Side-chain swaps in a minibinder against a Bacillota oxidoreductase domain protein

The target was the pyruvate/ketoisovalerate oxidoreductase catalytic domain-containing protein from Bacillota.

Target sequence: MAKEQLRFTGSGGQGVILGTIIMAEAAFLDGKQVVQSQSYGPEARGGLCKAETIVDDKPINYTKIETPTFLLSLSQNSFDKFSKKLAPGAAIIVDDSVRVPERISQKHEVLRLPIIQSAIDVIGKKVSANIIACGAVNEALHLASQKSMEEAVLAHIPKGSEALNLKAVRLGAKLVQDRRRTE

Starting binder sequence: FEEQIARLRRVVGEIQRTLERLARESRGNPALHRAVLNEAKAVADNARTYLKLLAKNAGSADHLERLIHAFGVYLAQAREDARELAERVARQ

In silico complex, binder last:
């Protein structure tokens, strides 16, 4: 498979760091090579953060992503800060509250998905947005098998919340399937 | 693997001590000081993540080998980032 260089961005409390850890662990369970890292920007209330995962069939010998091949953003401020330089042909998933300039959407496939609203309305918990995002990203990229994706999710959730979080990751995949975008 | 993990822990400590020194030396420059503190937090959080994964996978030699490699790759970059910050502190 081609190397994927993922960047997840959001405000503090949106769980994008845990989301990239889950994506990395799912790919790792499928035998892929992964390197994960997280960094922090200057903070207002809530803060901005970026977390990155590199996935490849071959060993990975550096962590710096200058131009990600895939961007997920859950907030406008994080999108504006971290979308300035993307690889040619990079795909983008954003929460549907995020406005994407035409100069970006003319050059990149953009899926605006109701990730946060679905966490609230369908799952009943806004904090589930990061798990829905993981399901959406994996459906868009197929980085890991569904079995490994769900196993990684279950390893990082509170005891007793398994059914709800499996519903969340599957809902993320369904949001992408319903939009019917080719990879 | 215990010796390799111990070496990685020592590299974490080296980087943390460097960033602590830079935090003290950059107090007169608010933007640089904040950059140093942000890097220190990132190193601590990333190291915690990798160490948890190593503990969770202690029963698999294949998993440990791959995780030790990934942690080493991260720390090599973190060490270089700390050197870059040290040069900025020296120029202030």
């Amino acid at each position: 498979m081609a190397k994927e260089q993922l960047r997840f961005t959001g405000s503090g409390g949106q769980g994008v760091i845990l989301g990239t850890i889950i994506m990395a662990e799912a790919a790792f369970l499928d035998g892929k090579q992964v390197v994960q890292s997280q960094s922090y920007g200057p903070e207002a209330r809530g803060g901005l953060c970026k977390a990155e995962t590199i996935v490849d069939d071959k060993p990975i010998n550096y962590t710096k992503i200058e131009t990600p091949t895939f961007l997920l953003s859950l907030s406008q401020n994080s999108f504006d800060k971290f979308s300035k330089k993307l690889a040619p042909g990079a795909a983008i998933i954003v929460d549907d509250s995020v406005r994407v300039p035409e100069r970006i959407s003319q050059k990149h496939e953009v899926l605006r998905l109701p990730i946060i609203q679905s966490a609230i309305d369908v799952i009943g918990k806004k904090v589930s947005a990061n798990i829905i995002a993981c399901g959406a990203v994996n459906e868009a990229l197929h980085l890991a098998s569904q079995k490994s994706m769900e196993e990684a999710v279950l390893a990082h959730i509170p005891k007793g919340s398994e059914a709800l979080n499996l519903k969340a990751v599957r809902l993320g995949a369904k949001l992408v399937q319903d939009r019917r975008r080719t990879e | 693997f215990e010796e390799q993990i111990a070496r990685l822990r020592r590299v974490v400590g080296e980087i943390q001590r460097t960033l602590e020194r830079l935090a003290r030396e950059s107090r007169g420059n608010p933007a640089l000081h904040r950059a140093v503190l942000n890097e220190a937090k990132a190193v601590a959080d990333n190291a915690r993540t990798y160490l948890k994964l190593l503990a969770k996978n202690a029963g698999s030699a294949d998993h440990l080998e791959r995780l030790i490699h990934a942690f080493g790759v991260y720390l090599a970059q973190a060490r270089e980032d700390a050197r870059e910050l040290a040069e900025r502190v020296a120029r202030q």

All structures and changes in binding described here were computed predictions, and none was measured at the bench.

Round 1. Swapping Arg66 to Glu in the starting binder, the first baseline, was predicted to make recognition of the target deteriorate sharply. Arg66, on binder helix 3, had hydrogen-bonded to the backbone of target Phe28 and Lys32 while lying against Phe28 and Gly31. The Glu variant could not be placed on the target with confidence. Glutamate is shorter and cannot donate hydrogen bonds as arginine does, so it probably lost this backbone anchor. Arg66 was kept.

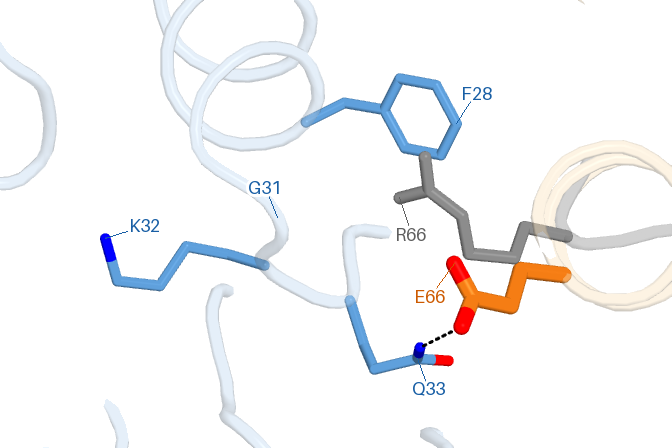
Binder Arg66 to Glu, with the old side chain in gray, the new one in orange and target Phe28, Gly31, Lys32 and Gln33 in blue. Dashes in these pictures mark polar contacts in a single prediction; the discussion ignores those that don't recur across predictions.

Round 2. In terms of predicted binding, Thr49 to Glu made the binder inferior to the baseline. This helix 2 position rested against target Ile21 both before and after the swap, so no lost contact accounted for the decline. A plausible cause was the cost of holding a charged carboxylate beside a hydrophobic side chain, where threonine could offer a methyl group. The swap was dropped.

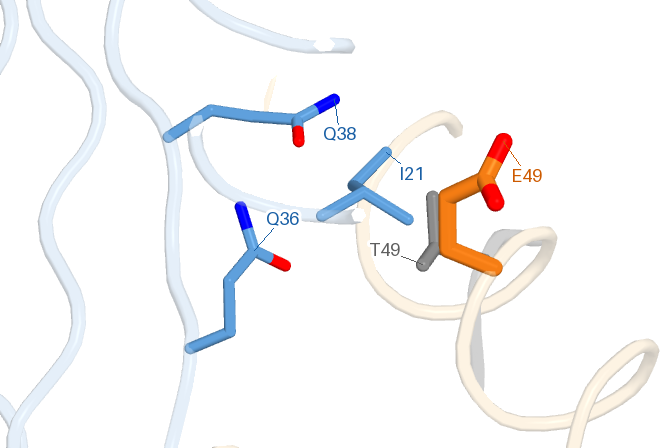
Binder Thr49 to Glu, shown with target Ile21, Gln36 and Gln38.

Round 3. Computed binding strength for the Tyr74 to Leu variant seemed about level with the baseline. Leucine touched target Ser37 from helix 3, as tyrosine had. This suggested that the contact depended on neither the aromatic ring nor its hydroxyl. With no clear gain, Tyr74 stayed.

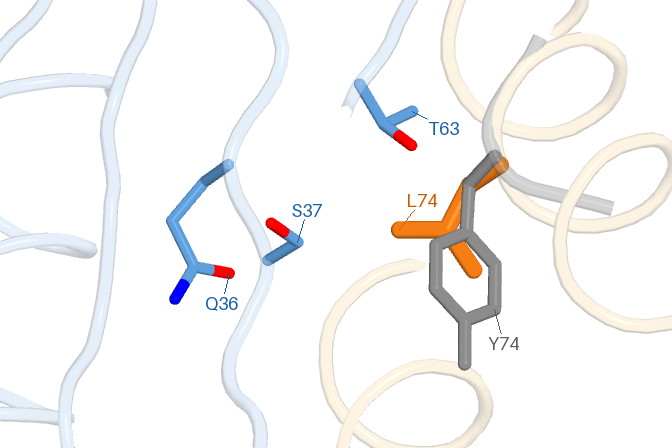
Binder Tyr74 to Leu, shown with target Gln36, Ser37 and Thr63.

Round 4. Engineered into the baseline, the His63 to Met swap tightened modelled binding to the target. Both side chains sat against target Phe28 from helix 3, and binder Leu53 on helix 2 gained a contact with target Glu25. The flexible methionine may have fitted the phenyl ring better than the rigid imidazole did, letting the neighbouring helix settle closer. This variant became the baseline.

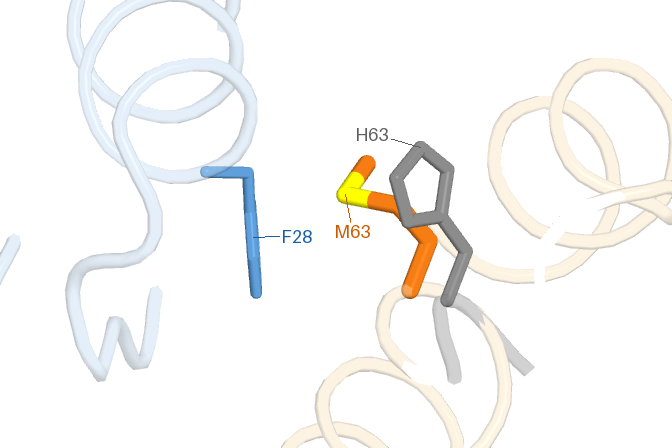
Binder His63 to Met, shown with target Phe28.

Round 5. The swap was Tyr50 to Gln; in predicted standing, it underperformed the baseline. Tyr50 on helix 2 had hydrogen-bonded to the backbone of target Gln36, whereas the shorter glutamine found no lasting partner, and the binder shifted on the target. Binder Lys41 lost its contact with target Tyr40, and binder Asp45 lost its hydrogen bond to the same residue. Binder Asn46 traded its bond to the backbone of target Gln38 for one to Gln36. New contacts from binder Ala42 to target Gln38 and from binder Thr49 to target His156 apparently did not compensate. Tyrosine's reach seemed to hold the helix in register, and Tyr50 was retained.

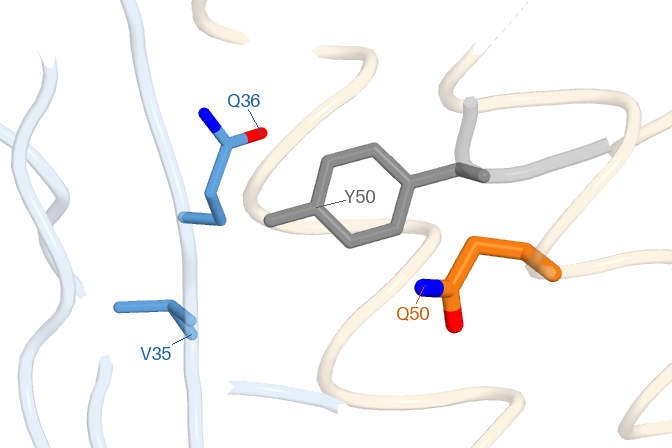
Binder Tyr50 to Gln, shown with target Val35 and Gln36.

Round 6. With Gln77 swapped to Arg, recognition of the target was expected to deteriorate greatly. This helix 3 position still lay against target Lys64, but binder Ala42 lost touch with target Tyr40. Setting a bulky positive side chain beside a lysine probably caused repulsion or crowding, which may have carried across to helix 2. The baseline was unchanged.

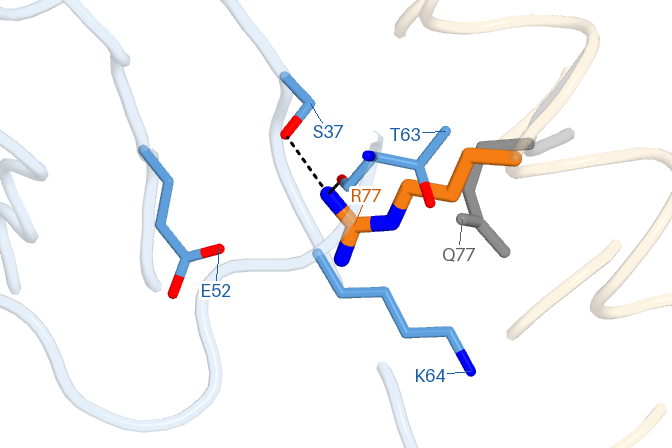
Binder Gln77 to Arg, shown with target Ser37, Glu52, Thr63 and Lys64.

Round 7. As far as modelled binding went, Gln77 to Glu made the binder far inferior to the baseline. Glutamine had leaned on target Lys64, so an acid of nearly the same shape might have formed a salt bridge, yet no reliable bound arrangement emerged. Charge pairing alone was evidently a poor guide here. The site may have penalized a partly buried charge of either sign, although no contacts were available to show this. Gln77 remained.

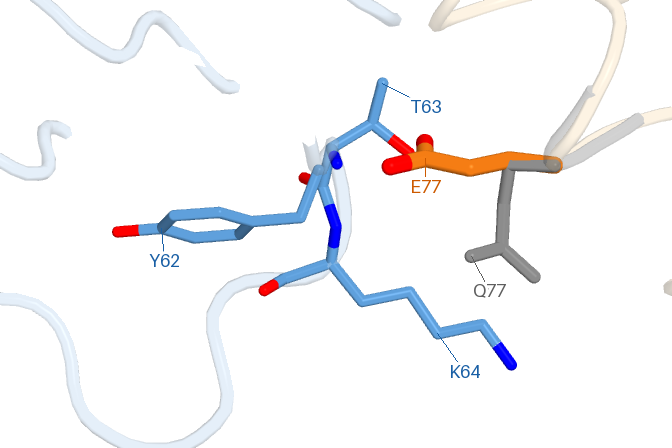
Binder Gln77 to Glu, with the variant overlaid on the earlier design's pose beside target Tyr62, Thr63 and Lys64.

Round 8. Predicted binding strength for the Gln77 to Leu variant was much lower than for the baseline. Where glutamine had held a contact with target Lys64, leucine left the binder's placement uncertain. Being uncharged was therefore not enough. The shorter, branched side chain possibly fitted poorly, and it lacked an amide to suit its polar surroundings. The swap was discarded.

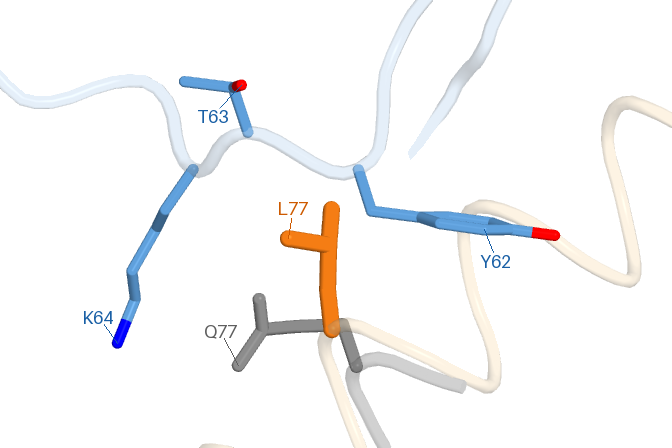
Binder Gln77 to Leu, shown with target Tyr62, Thr63 and Lys64.

Round 9. Built into the baseline, the Val73 to Arg swap greatly loosened computed binding. Val73 on helix 3 had nestled among target Val35, Asn61 and Tyr62, where a strand meets a loop. With arginine there, no dependable docking position was found. A space suited to a small hydrophobic side chain probably could not take a long, charged one. Val73 was kept.

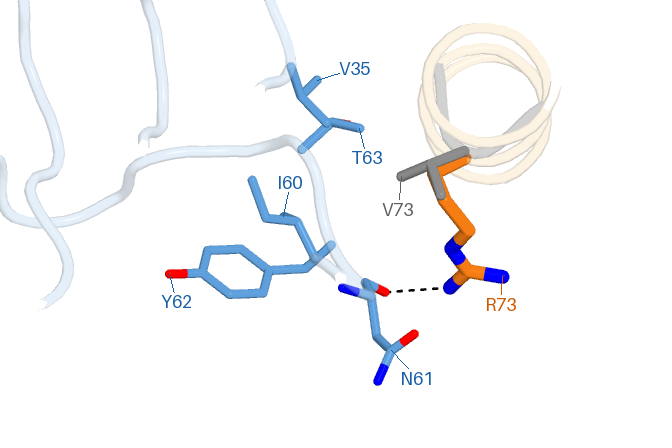
Binder Val73 to Arg, shown with target Val35, Ile60, Asn61, Tyr62 and Thr63.

Round 10. The swap was His69 to Arg; set against the baseline, it was predicted to underperform by a wide margin. His69 on helix 3 had hydrogen-bonded to the backbone of target Ile60 and to target Asn61. Arginine made neither bond and only grazed target Gln33, Pro59 and Ile60. The compact imidazole seemed to put its nitrogens where this loop could use them, a geometry the longer side chain did not reproduce. His69 stayed.

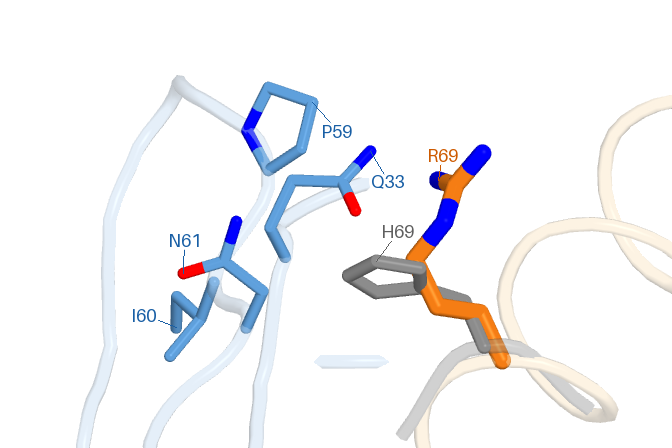
Binder His69 to Arg, shown with target Gln33, Pro59, Ile60 and Asn61.

Round 11. With Leu53 swapped to Met, recognition of the target was predicted to improve. Leucine at this helix 2 position had touched target Glu25, while methionine reached target Phe28. Its longer, unbranched chain and polarizable sulfur probably added useful packing around a ring already engaged by binder helix 3. Met53 joined Met63 in the baseline.

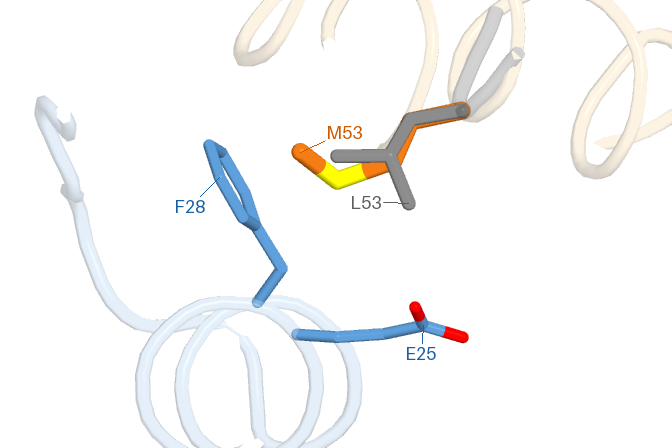
Binder Leu53 to Met, shown with target Glu25 and Phe28.

Round 12. In terms of expected binding, Ala35 to Glu left the binder roughly on par with the baseline. Neither side chain at this helix 2 position made a persistent contact with the target, so the added charge presumably stayed in solvent. The swap was not carried forward.

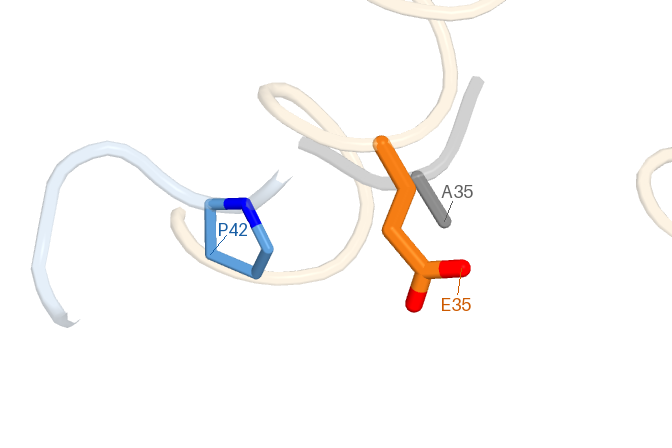
Binder Ala35 to Glu, shown with target Pro42.

Round 13. Modelled binding strength for the Met63 to Arg variant seemed higher than for the baseline. Arginine lay against target Phe28, as methionine and histidine had, so the contacts alone did not explain the order. Both replacements were longer and more flexible than histidine, which may have helped them cover the ring. Arginine could also have added a cation–π attraction. Arg63 replaced Met63 in the baseline.

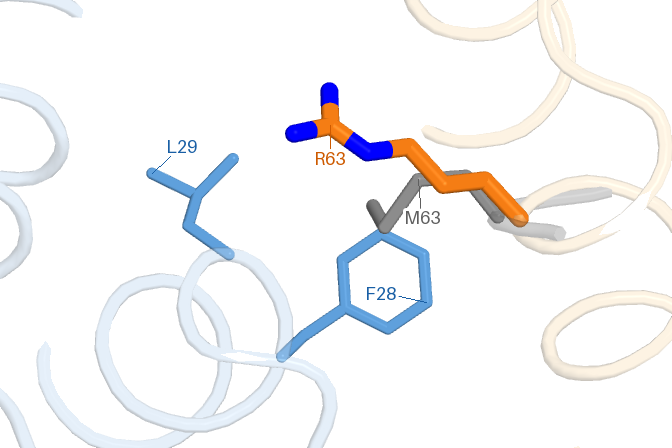
Binder Met63 to Arg, shown with target Phe28 and Leu29.

Round 14. Introduced into the baseline, the Gln77 to Met swap loosened predicted binding. Methionine kept the contact with target Lys64 and added one with target Thr63, so touching more of the target was no guarantee of a gain. The loss was milder than those seen with Arg, Glu or Leu, though those were made on an earlier baseline. Together, the four suggested that a neutral, unbranched chain helped and that glutamine's amide contributed something more. Gln77 was retained.

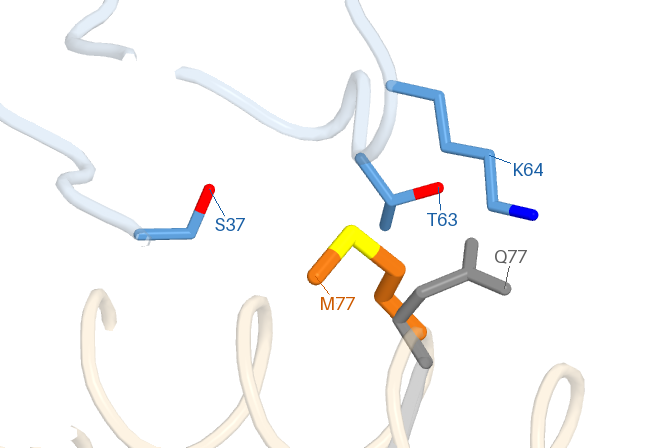
Binder Gln77 to Met, shown with target Ser37, Thr63 and Lys64.

Round 15. The swap was Glu84 to Arg; in computed standing, it about matched the baseline. Glu84 on helix 3 had no stable contact with the target, and arginine brought a positive charge near target Lys64. The like charges carried no evident cost, perhaps because flexible side chains at the edge of an interface can move apart in water. The swap was not adopted.

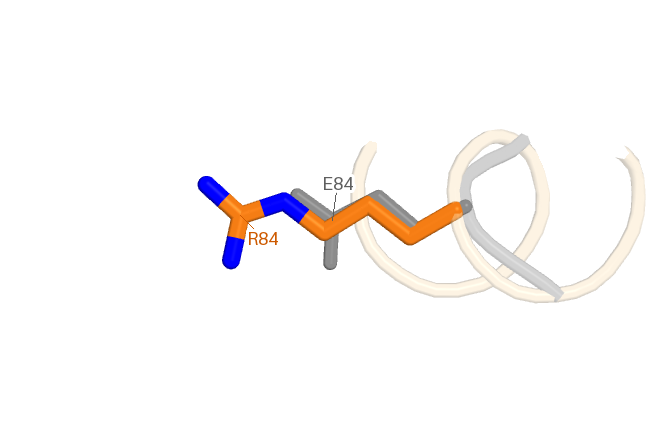
Binder Glu84 to Arg, with no target residue near enough to be drawn.

Round 16. With Glu3 swapped to Gly, recognition of the target was expected to continue essentially unaltered. This position lay on helix 1, and neither residue engaged the target in any consistent way. Glycine tends to destabilize helices, but any such effect so near the chain's start did not show in the prediction. Glu3 stayed.

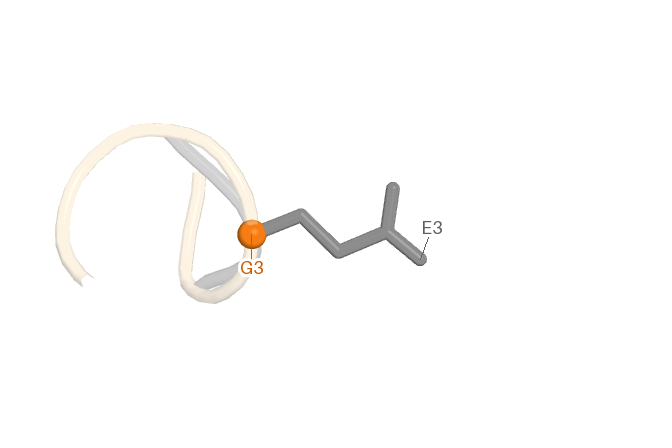
Binder Glu3 to Gly, with no target residue within drawing distance.

The best design overall was the baseline set in round 13. It carried Leu53 to Met and His63 to Arg, the latter reached by way of methionine. It was predicted to bind far better than the starting design, and its interface was modelled with confidence. Both new side chains touched target Phe28, and Met53 also met target Glu25.

Final binder sequence: FEEQIARLRRVVGEIQRTLERLARESRGNPALHRAVLNEAKAVADNARTYLKMLAKNAGSADRLERLIHAFGVYLAQAREDARELAERVARQ

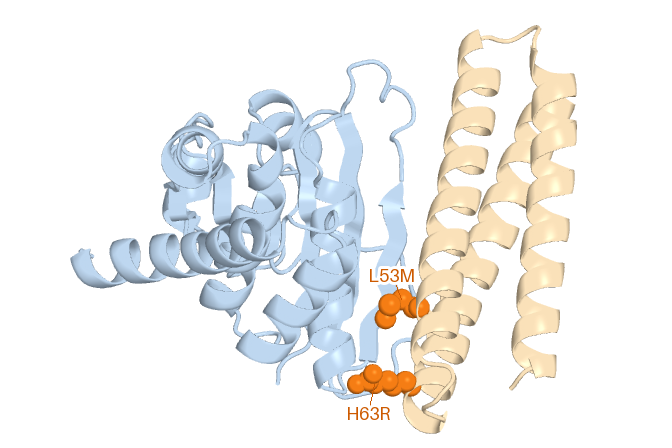
The whole final complex, with the target in pale blue, the binder in pale orange and the changed side chains, Met53 and Arg63, as orange spheres.

The predictions favored a binder that surrounded target Phe28 from helices 2 and 3. Both kept swaps lay there and supplied long, flexible side chains, Met at binder position 53 and Arg at 63. Beside them, binder Leu67 gave hydrophobic packing and Arg66 hydrogen-bonded to the target backbone. Along the target loop from Ile60 to Lys64, the preference was for the binder's existing residues: a compact hydrogen-bonding His at 69, a small hydrophobic Val at 73 and a neutral, polar Gln at 77. On helix 2, the favored choices were an uncharged Thr49 against target Ile21 and a Tyr50 long enough to reach the backbone of target Gln36.

The final model also held hydrogen bonds from binder Asp45 to target Tyr40 and from binder Asn46 to the backbone of target Gln38. Salt bridges joined binder Lys56 to target Glu25 and binder Asp81 to target Lys64. None of these four binder positions was varied, so their importance remained untested.

The predictions argued against Glu at binder positions 49 or 66, Arg at 69 or 73, Gln at 50, and every replacement tried at 77, even the one that promised a salt bridge. Position 74 accepted Leu in place of Tyr, and the swaps outside the contact surface, at 3, 35 and 84, made little predicted difference.